# Minibinder mutants against an archaeal Roadblock/LC7 protein

The target is a Roadblock/LC7 domain-containing protein from Archaea.

Target sequence: MEEFVVSDLCESKDIDSVALLDEDGFVRAIEPNQEKNHHLMSQLGNSLNNSNEFESTTLITDKHIILVQKLTSNYTLIAFCLAKCNLGAIRHQISVATDRLNAYLKASSR

Starting binder: NKPKFVVILVSPNPEKYPSEETVERAVRLARELAEILEENGLGRLPVAPIRVKKDKGTVTFEVIPQ

The predicted pose of the binder on its target:
């Protein structure tokens, strides 16, 4: 489920990379699965774990919009999107993915 | 006067204004994330004044170009 949702999100033409991080900031699923992407997402996870009170974080740069969504069980979904993307459509895709992951994580935590 | 680098952080309580401690943590997180992005060639935080906006459930950290 985790890998499927991450891969499905990354198939969007305006989403460059997606990662799912566990409660300790370790990568559970990542697309593209490359060492540089792993390193980047792990760095982000370390900082995000230190500030776990925020439900979502949006970073807007000249090149990317980075969407960070906290999930149940303190997991984190991170998506790198093109700065020129249709943000409304992308936020909807993230919301759907969040709902799917949260349902899966709640079922798995029993 | 268009911001060039924007960080939007949402607290778990959308009905309350963030405390000053929450704002300070939000600013610290924004700087840490920006540094990581810059180290990886994914954006830059320009040397510019920073505006911190507070609203119910939201802290926004904006870099204002000079």
């Amino acid at each position: 489920m985790e890998e499927f949702v991450v891969s499905d999100l990354c198939e969007s033409k305006d989403i460059d990379s997606v990662a799912l991080l566990d409660e300790d900031g370790f990568v559970r699923a990542i697309e593209p699965n490359q060492e540089k992407n792993h390193h980047l997402m792990s760095q982000l996870g370390n900082s995000l774990n230190n500030s776990n009170e925020f439900e979502s974080t949006t970073l807007i740069t000249d090149k990317h919009i980075i969407l960070v969504q906290k999930l149940t069980s303190n997991y984190t979904l991170i998506a790198f999107c093109l700065a020129k993307c249709n943000l409304g459509a992308i936020r909807h895709q993230i919301s759907v993915a969040t709902d799917r992951l949260n349902a899966y994580l709640k079922a798995s935590s029993r | 006067n268009k911001p060039k680098f924007v960080v939007i952080l949402v607290s778990p309580n959308p009905e309350k204004y963030p405390s000053e401690e929450t704002v300070e943590r939000a600013v610290r997180l924004a700087r840490e994330l920006a540094e990581i992005l810059e180290e990886n060639g994914l954006g830059r935080l320009p040397v510019a004044p920073i505006r911190v906006k507070k609203d119910k459930g939201t802290v926004t950290f904006e870099v204002i170009p000079q």

All structures and effects described here are computed predictions, and none has been checked by experiment.

## The helix and the first strand

The mutant p.Arg25Asp leaves predicted affinity about the same. Arg25, in the binder's helix, rests against target Glu53 and forms a salt bridge with it. Aspartate puts a like charge there instead, and binder Leu33 loses contact with target Leu48. The salt bridge appears dispensable, and the parent sequence stays.

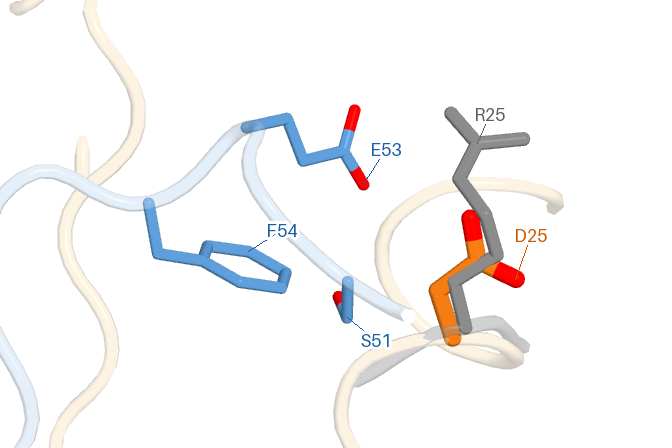
The p.Arg25Asp site with target Ser51, Glu53 and Phe54, showing the old side chain in gray, the new one in orange and target residues in blue. Throughout, dashed lines are the polar contacts of just the one model drawn; the text follows the consensus of the predictions, so the two can differ.

With p.Val6Met, in the binder's first strand, predicted binding holds level. Valine lies against target Ile60 and shares a backbone hydrogen bond with it. Methionine keeps the nonpolar contact without that bond, while binder Leu37 gains contact with target Leu59. The replacement is not kept.

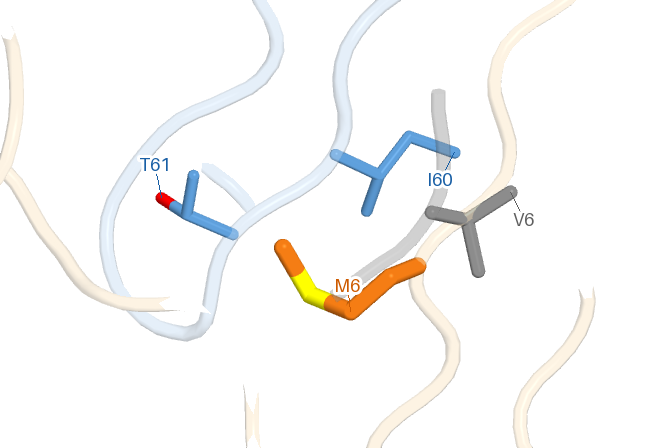
The p.Val6Met replacement beside target Ile60 and Thr61.

Further along the strand, p.Val10Asn is predicted to boost binding greatly. Valine pairs through its backbone with target Glu55 and Ser56. Asparagine preserves that pairing and adds a hydrogen bond to Ser56, and binder Phe5 gains contact with target Leu59. An amide probably suits this polar end of the target's strand better than a hydrocarbon does. Asn10 enters the parent sequence.

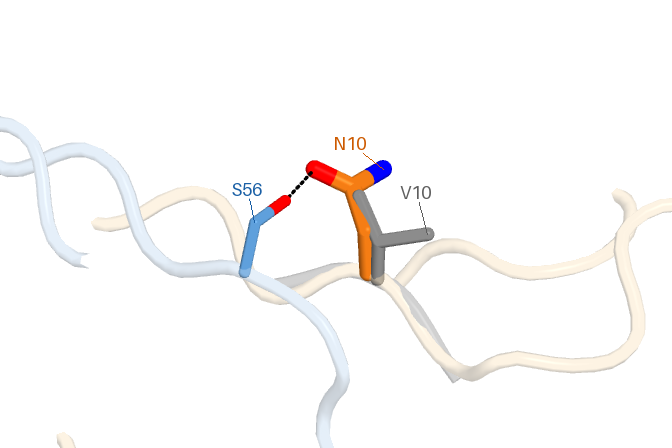
The p.Val10Asn replacement beside target Ser56.

The mutant p.Phe5Leu comes out ahead in the prediction. The phenylalanine, early in the same strand, sits against target Leu59 and Thr61, whereas leucine only brushes Ile60 and Thr61. Looser contact does not explain a gain, though the smaller side chain may be easier to accommodate. Leu5 is carried forward.

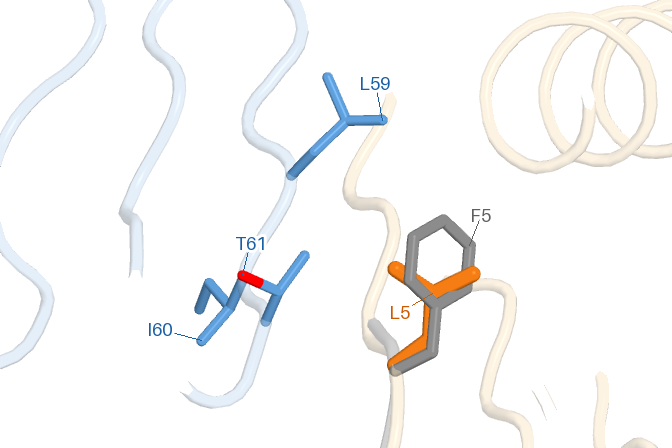
The p.Phe5Leu replacement with target Leu59, Ile60 and Thr61.

Predicted affinity decreases sharply with p.Ile8Lys. Binder Ile8 makes a mid-strand backbone hydrogen bond to target Thr58; lysine lacks it and merely grazes Ser56. Branched residues such as isoleucine favor an extended backbone, so a flexible, charged replacement may unsettle the pairing of the strands. The parent sequence keeps Ile8.

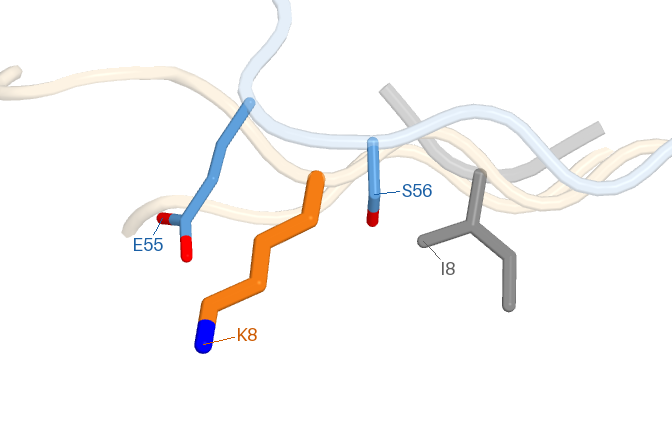
The p.Ile8Lys replacement near target Glu55 and Ser56, with the old binder laid onto the new pose.

For p.Lys4Gly, the prediction puts the mutant far behind the parent sequence. Lys4, also in the first strand, lightly touches target Ile60, Thr61 and Asp62. Glycine no longer reaches Asp62, and binder Leu29 loses contact with target Ser51. These small changes hardly account for the drop; glycine may loosen the strand, or a positive charge near Asp62 may help. Lys4 stays.

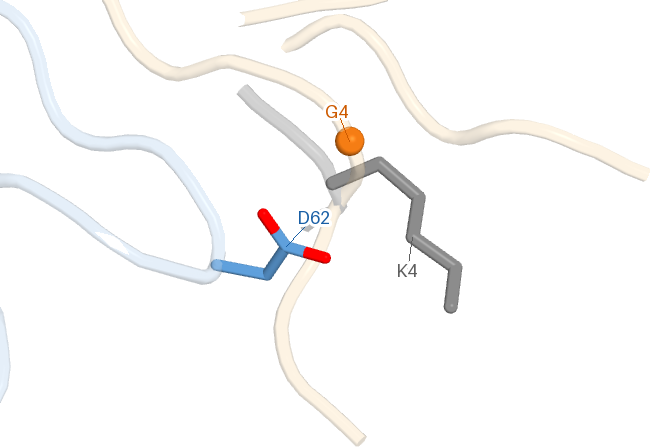
The p.Lys4Gly replacement near target Asp62.

## The loop after the first strand

The mutant p.Ser11Ala makes no appreciable difference to predicted binding. In this binder loop, serine and alanine both skim target Glu53, Phe54 and Glu55. The hydroxyl seems to contribute little, and the parent sequence is unchanged.

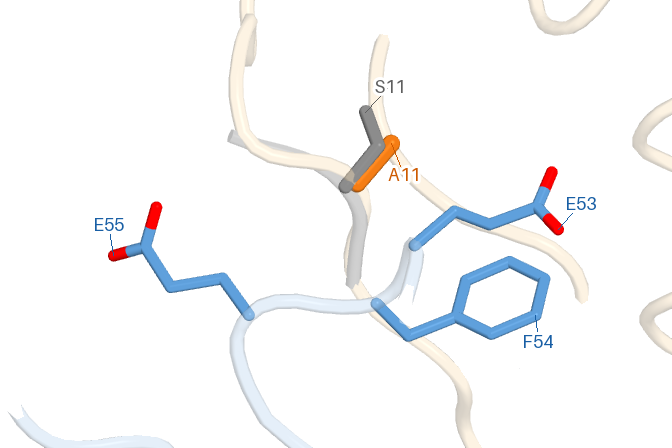
The p.Ser11Ala replacement with target Glu53, Phe54 and Glu55.

Next door, p.Pro12Lys ties with the parent sequence in the prediction. Proline has only slight contact with target Glu53 and Glu55. Lysine, which unlike proline has a backbone NH, pairs with the Glu53 backbone and also hydrogen-bonds to the backbone of target Asn52, but brings its charge near target Lys70. Binder Ile8 gains contacts with target Thr57 and Thr58, and Ser11 with Phe54, while binder Leu9 loses Thr57 and Leu29 loses Leu48 and Ser51. Gains and losses may cancel, and Pro12 remains.

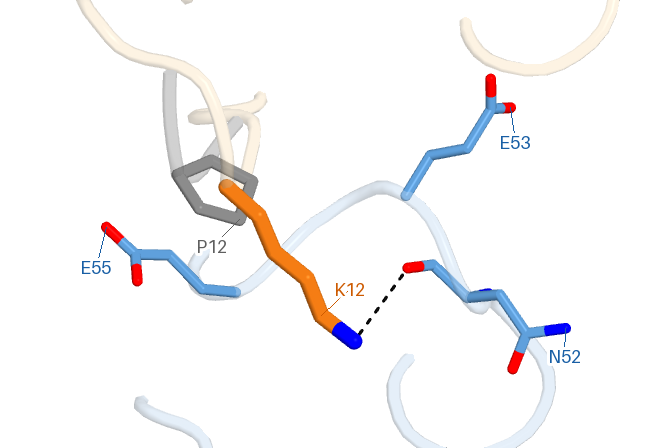
The p.Pro12Lys replacement with target Asn52, Glu53 and Glu55.

## The loop after the helix and the strand edge

Predicted affinity increases greatly with p.Gly43Val. Glycine, in the loop after the binder's helix, makes no lasting contact with the target. Valine just reaches target Thr61, while binder Leu37 loses contact with target Phe80. So light a touch is a thin explanation; valine may also stiffen the loop in a useful shape. Val43 joins the parent sequence.

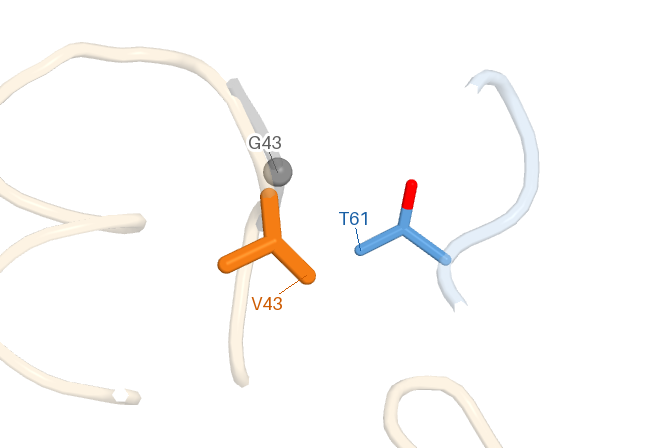
The p.Gly43Val replacement near target Thr61.

Back in the first strand, p.Val6Ile is neutral in the prediction. Isoleucine retains valine's backbone hydrogen bond to target Ile60 but not its close packing against that residue. With methionine also tolerated, the position seems to accept several aliphatic shapes. Val6 stays.

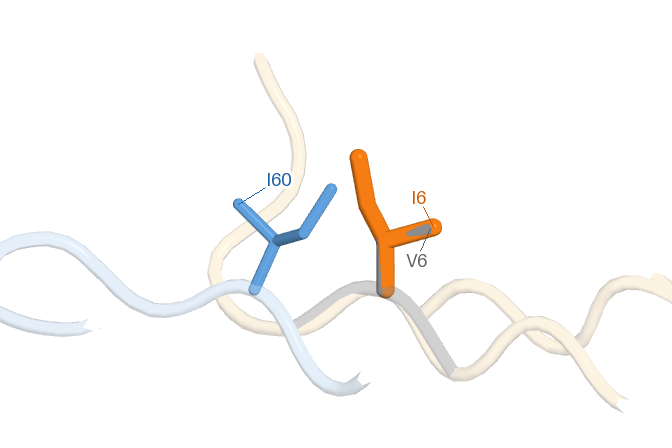
The p.Val6Ile replacement beside target Ile60.

On the parent sequence that now carries Val43, p.Ser11Ala again leaves predicted binding level. Alanine keeps serine's faint contacts with target Phe54 and Glu55 and drops the one with Glu53. The hydroxyl still looks unimportant, and the replacement is set aside.

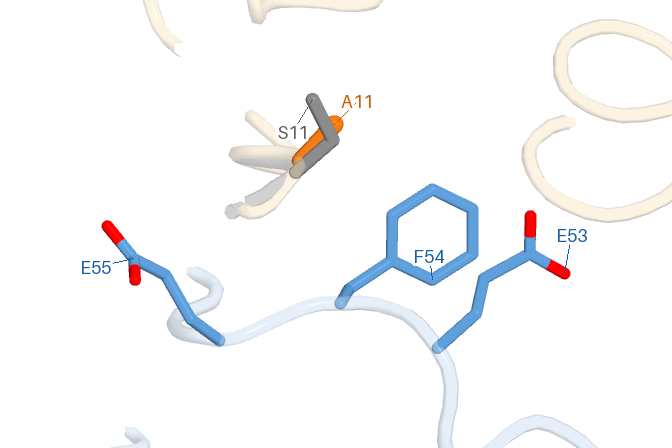
The p.Ser11Ala replacement in the Val43 background, with target Glu53, Phe54 and Glu55.

The mutant p.Pro49Glu comes out even in the prediction. Neither residue at this binder loop position holds a contact with the target, so the added charge presumably has no partner there. Pro49 is retained.

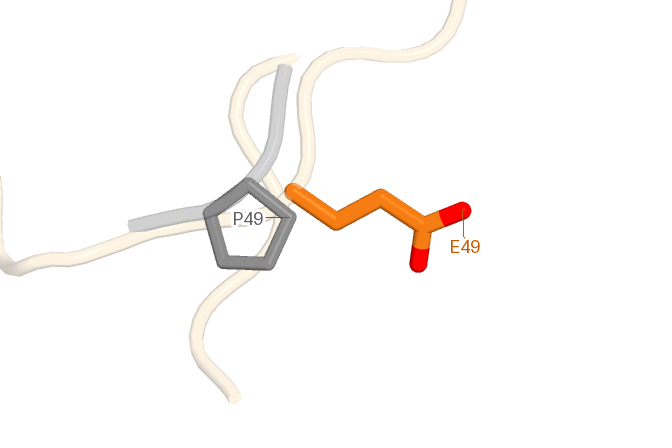
The p.Pro49Glu replacement, with no target residue close enough to draw.

The replacement p.Val43Asn is predicted to diminish binding. Asparagine sits more closely against target Thr61 than valine does. Binder Ile8 gains contacts with target Thr57 and Thr58, and Leu33 with Thr57, but binder Leu9 loses Thr57 and Leu29 loses Leu48 and Ser51. The same losses accompany p.Pro12Lys without penalty, so they are not a sufficient explanation. Glycine and asparagine both permit backbone turns that valine resists, which suggests that loop shape matters more than closeness to Thr61. Val43 stays.

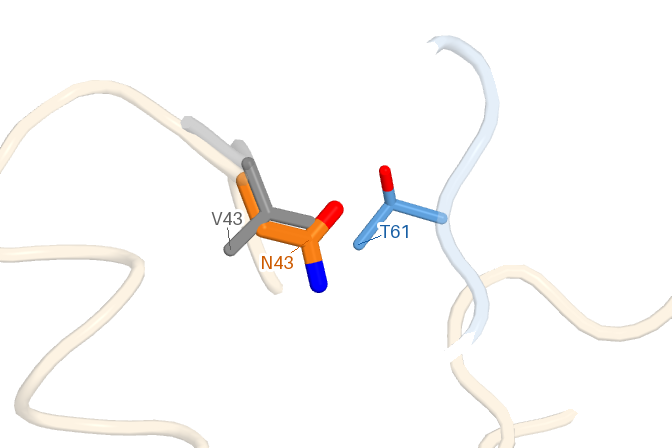
The p.Val43Asn replacement beside target Thr61.

## Around the rim of the interface

Predicted affinity is essentially unchanged by p.Tyr17Met. This position, in the loop before the binder's helix, has no persistent target contact with either side chain. Binder Val43 settles closer to target Thr61, to no evident benefit, and the parent sequence stands.

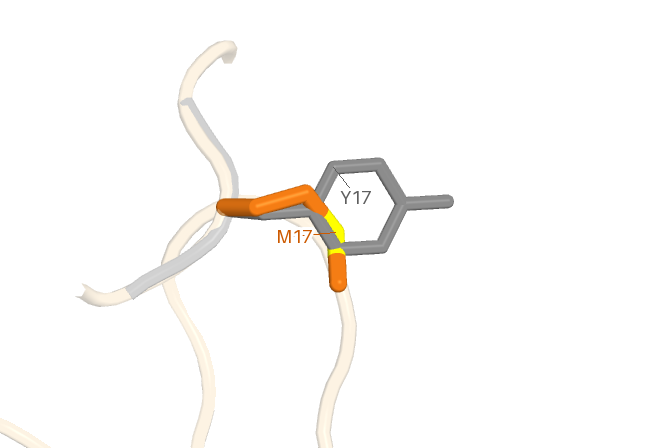
The p.Tyr17Met replacement, with no target residue within drawing range.

In the binder's third strand, p.Val59Ile neither boosts nor diminishes predicted binding. Valine stays clear of the target, while the slightly longer isoleucine grazes target Phe54, and binder Leu29 loses target Ser51. The new contact is probably too marginal to matter, and Val59 remains.

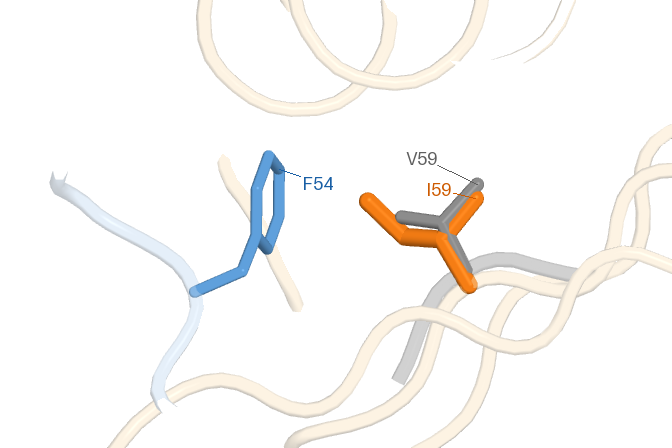
The p.Val59Ile replacement near target Phe54.

The mutant p.Glu39Tyr runs level with the parent sequence in the prediction. Glu39, late in the binder's helix, hydrogen-bonds to target Gln43. Tyrosine trades that bond for light contact with target His39 and Gln43, and binder Leu29 again loses target Ser51. The bond seems expendable, perhaps because water competes for it, but the replacement is not adopted.

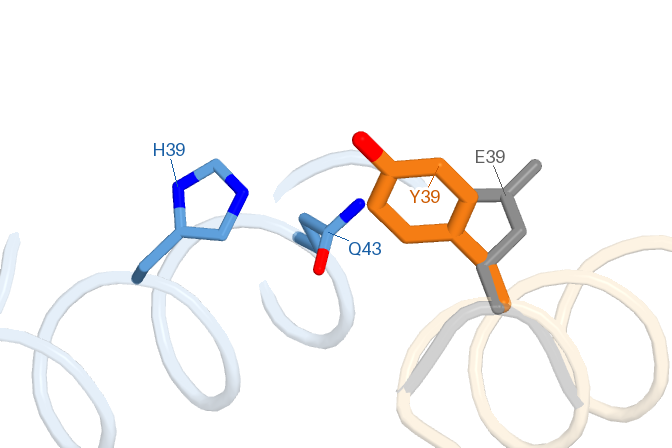
The p.Glu39Tyr replacement with target His39 and Gln43.

With p.Arg31Lys, predicted affinity holds steady. Both side chains are positively charged, and neither engages the target from this position in the binder's helix. Binder Val43 moves closer to target Thr61, again without evident benefit. Arg31 stays.

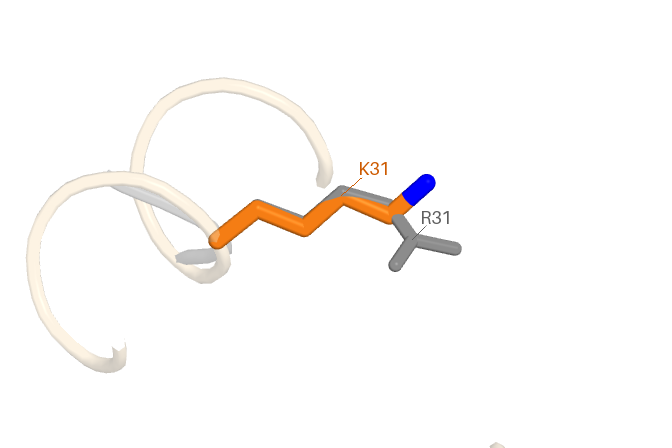
The p.Arg31Lys replacement, with no target residue near enough to show.

The prediction for p.Ile64Tyr is also flat. Neither isoleucine nor tyrosine keeps contact with the target from this loop near the binder's C-terminus, so the ring has no apparent partner. The parent sequence is unchanged.

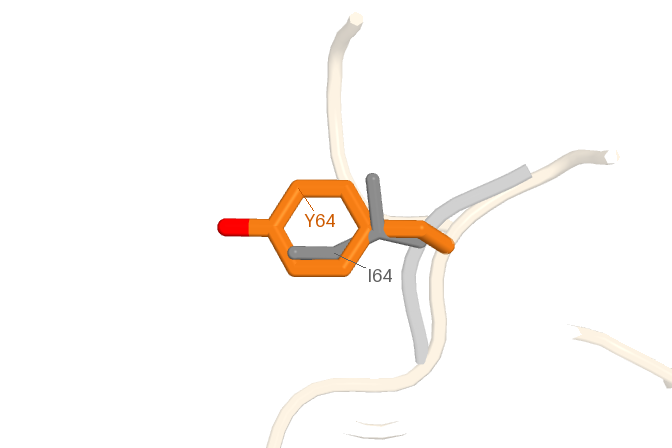
The p.Ile64Tyr replacement, with no target residue close enough to appear.

## What the target favors

The best design carries p.Phe5Leu + p.Val10Asn + p.Gly43Val. It comes out far ahead of the starting binder in the prediction, and its interface is modelled with confidence.

Final binder: NKPKLVVILNSPNPEKYPSEETVERAVRLARELAEILEENGLVRLPVAPIRVKKDKGTVTFEVIPQ

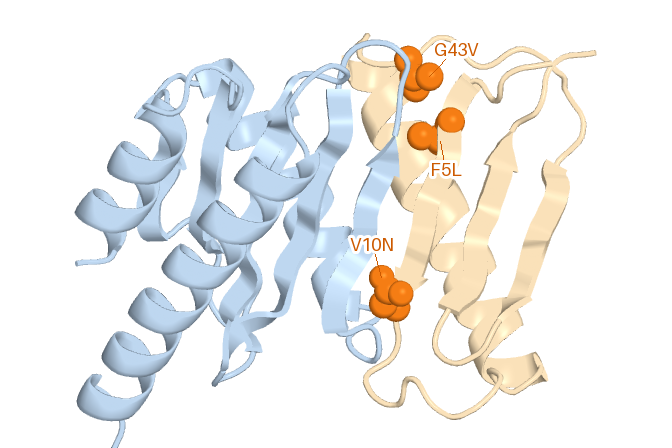
The final complex, with the target in pale blue, the binder in pale orange and the side chains that differ from the start as orange spheres.

The predictions favor a binder strand paired along the target's strand from Glu55 to Ile60. Binder Val6, Ile8 and Asn10 supply the backbone hydrogen bonds, while nonpolar Val7 lies against target Leu59, and Leu9 against Phe54 and Thr57. Binder position 10 does better with an amide that can bond to target Ser56, position 5 with leucine than phenylalanine, and position 6 equally with valine, isoleucine or methionine.

Alongside, the binder's helix and the next loop cover a largely hydrophobic patch. Thr22 and Ala26 meet target Phe54; Leu29, Leu33, Ile36, Leu37 and Leu42 together cover target Leu40, Leu44, Leu48, Leu59, Ile66 and Phe80. Binder Thr22, Glu32 and Asn40 add hydrogen bonds to target Glu53, Ser47 and Gln43, respectively. None of these binder positions is varied here, so their importance is inferred from the modelled structure alone.

The predictions also favor valine over glycine or asparagine at binder position 43, and they argue against glycine at 4 and lysine at 8. The polar contacts of binder Arg25 and Glu39 can each be given up at little predicted cost, and the replacements at 11, 12, 17, 31, 49, 59 and 64 offer no predicted advantage, even where they add contacts.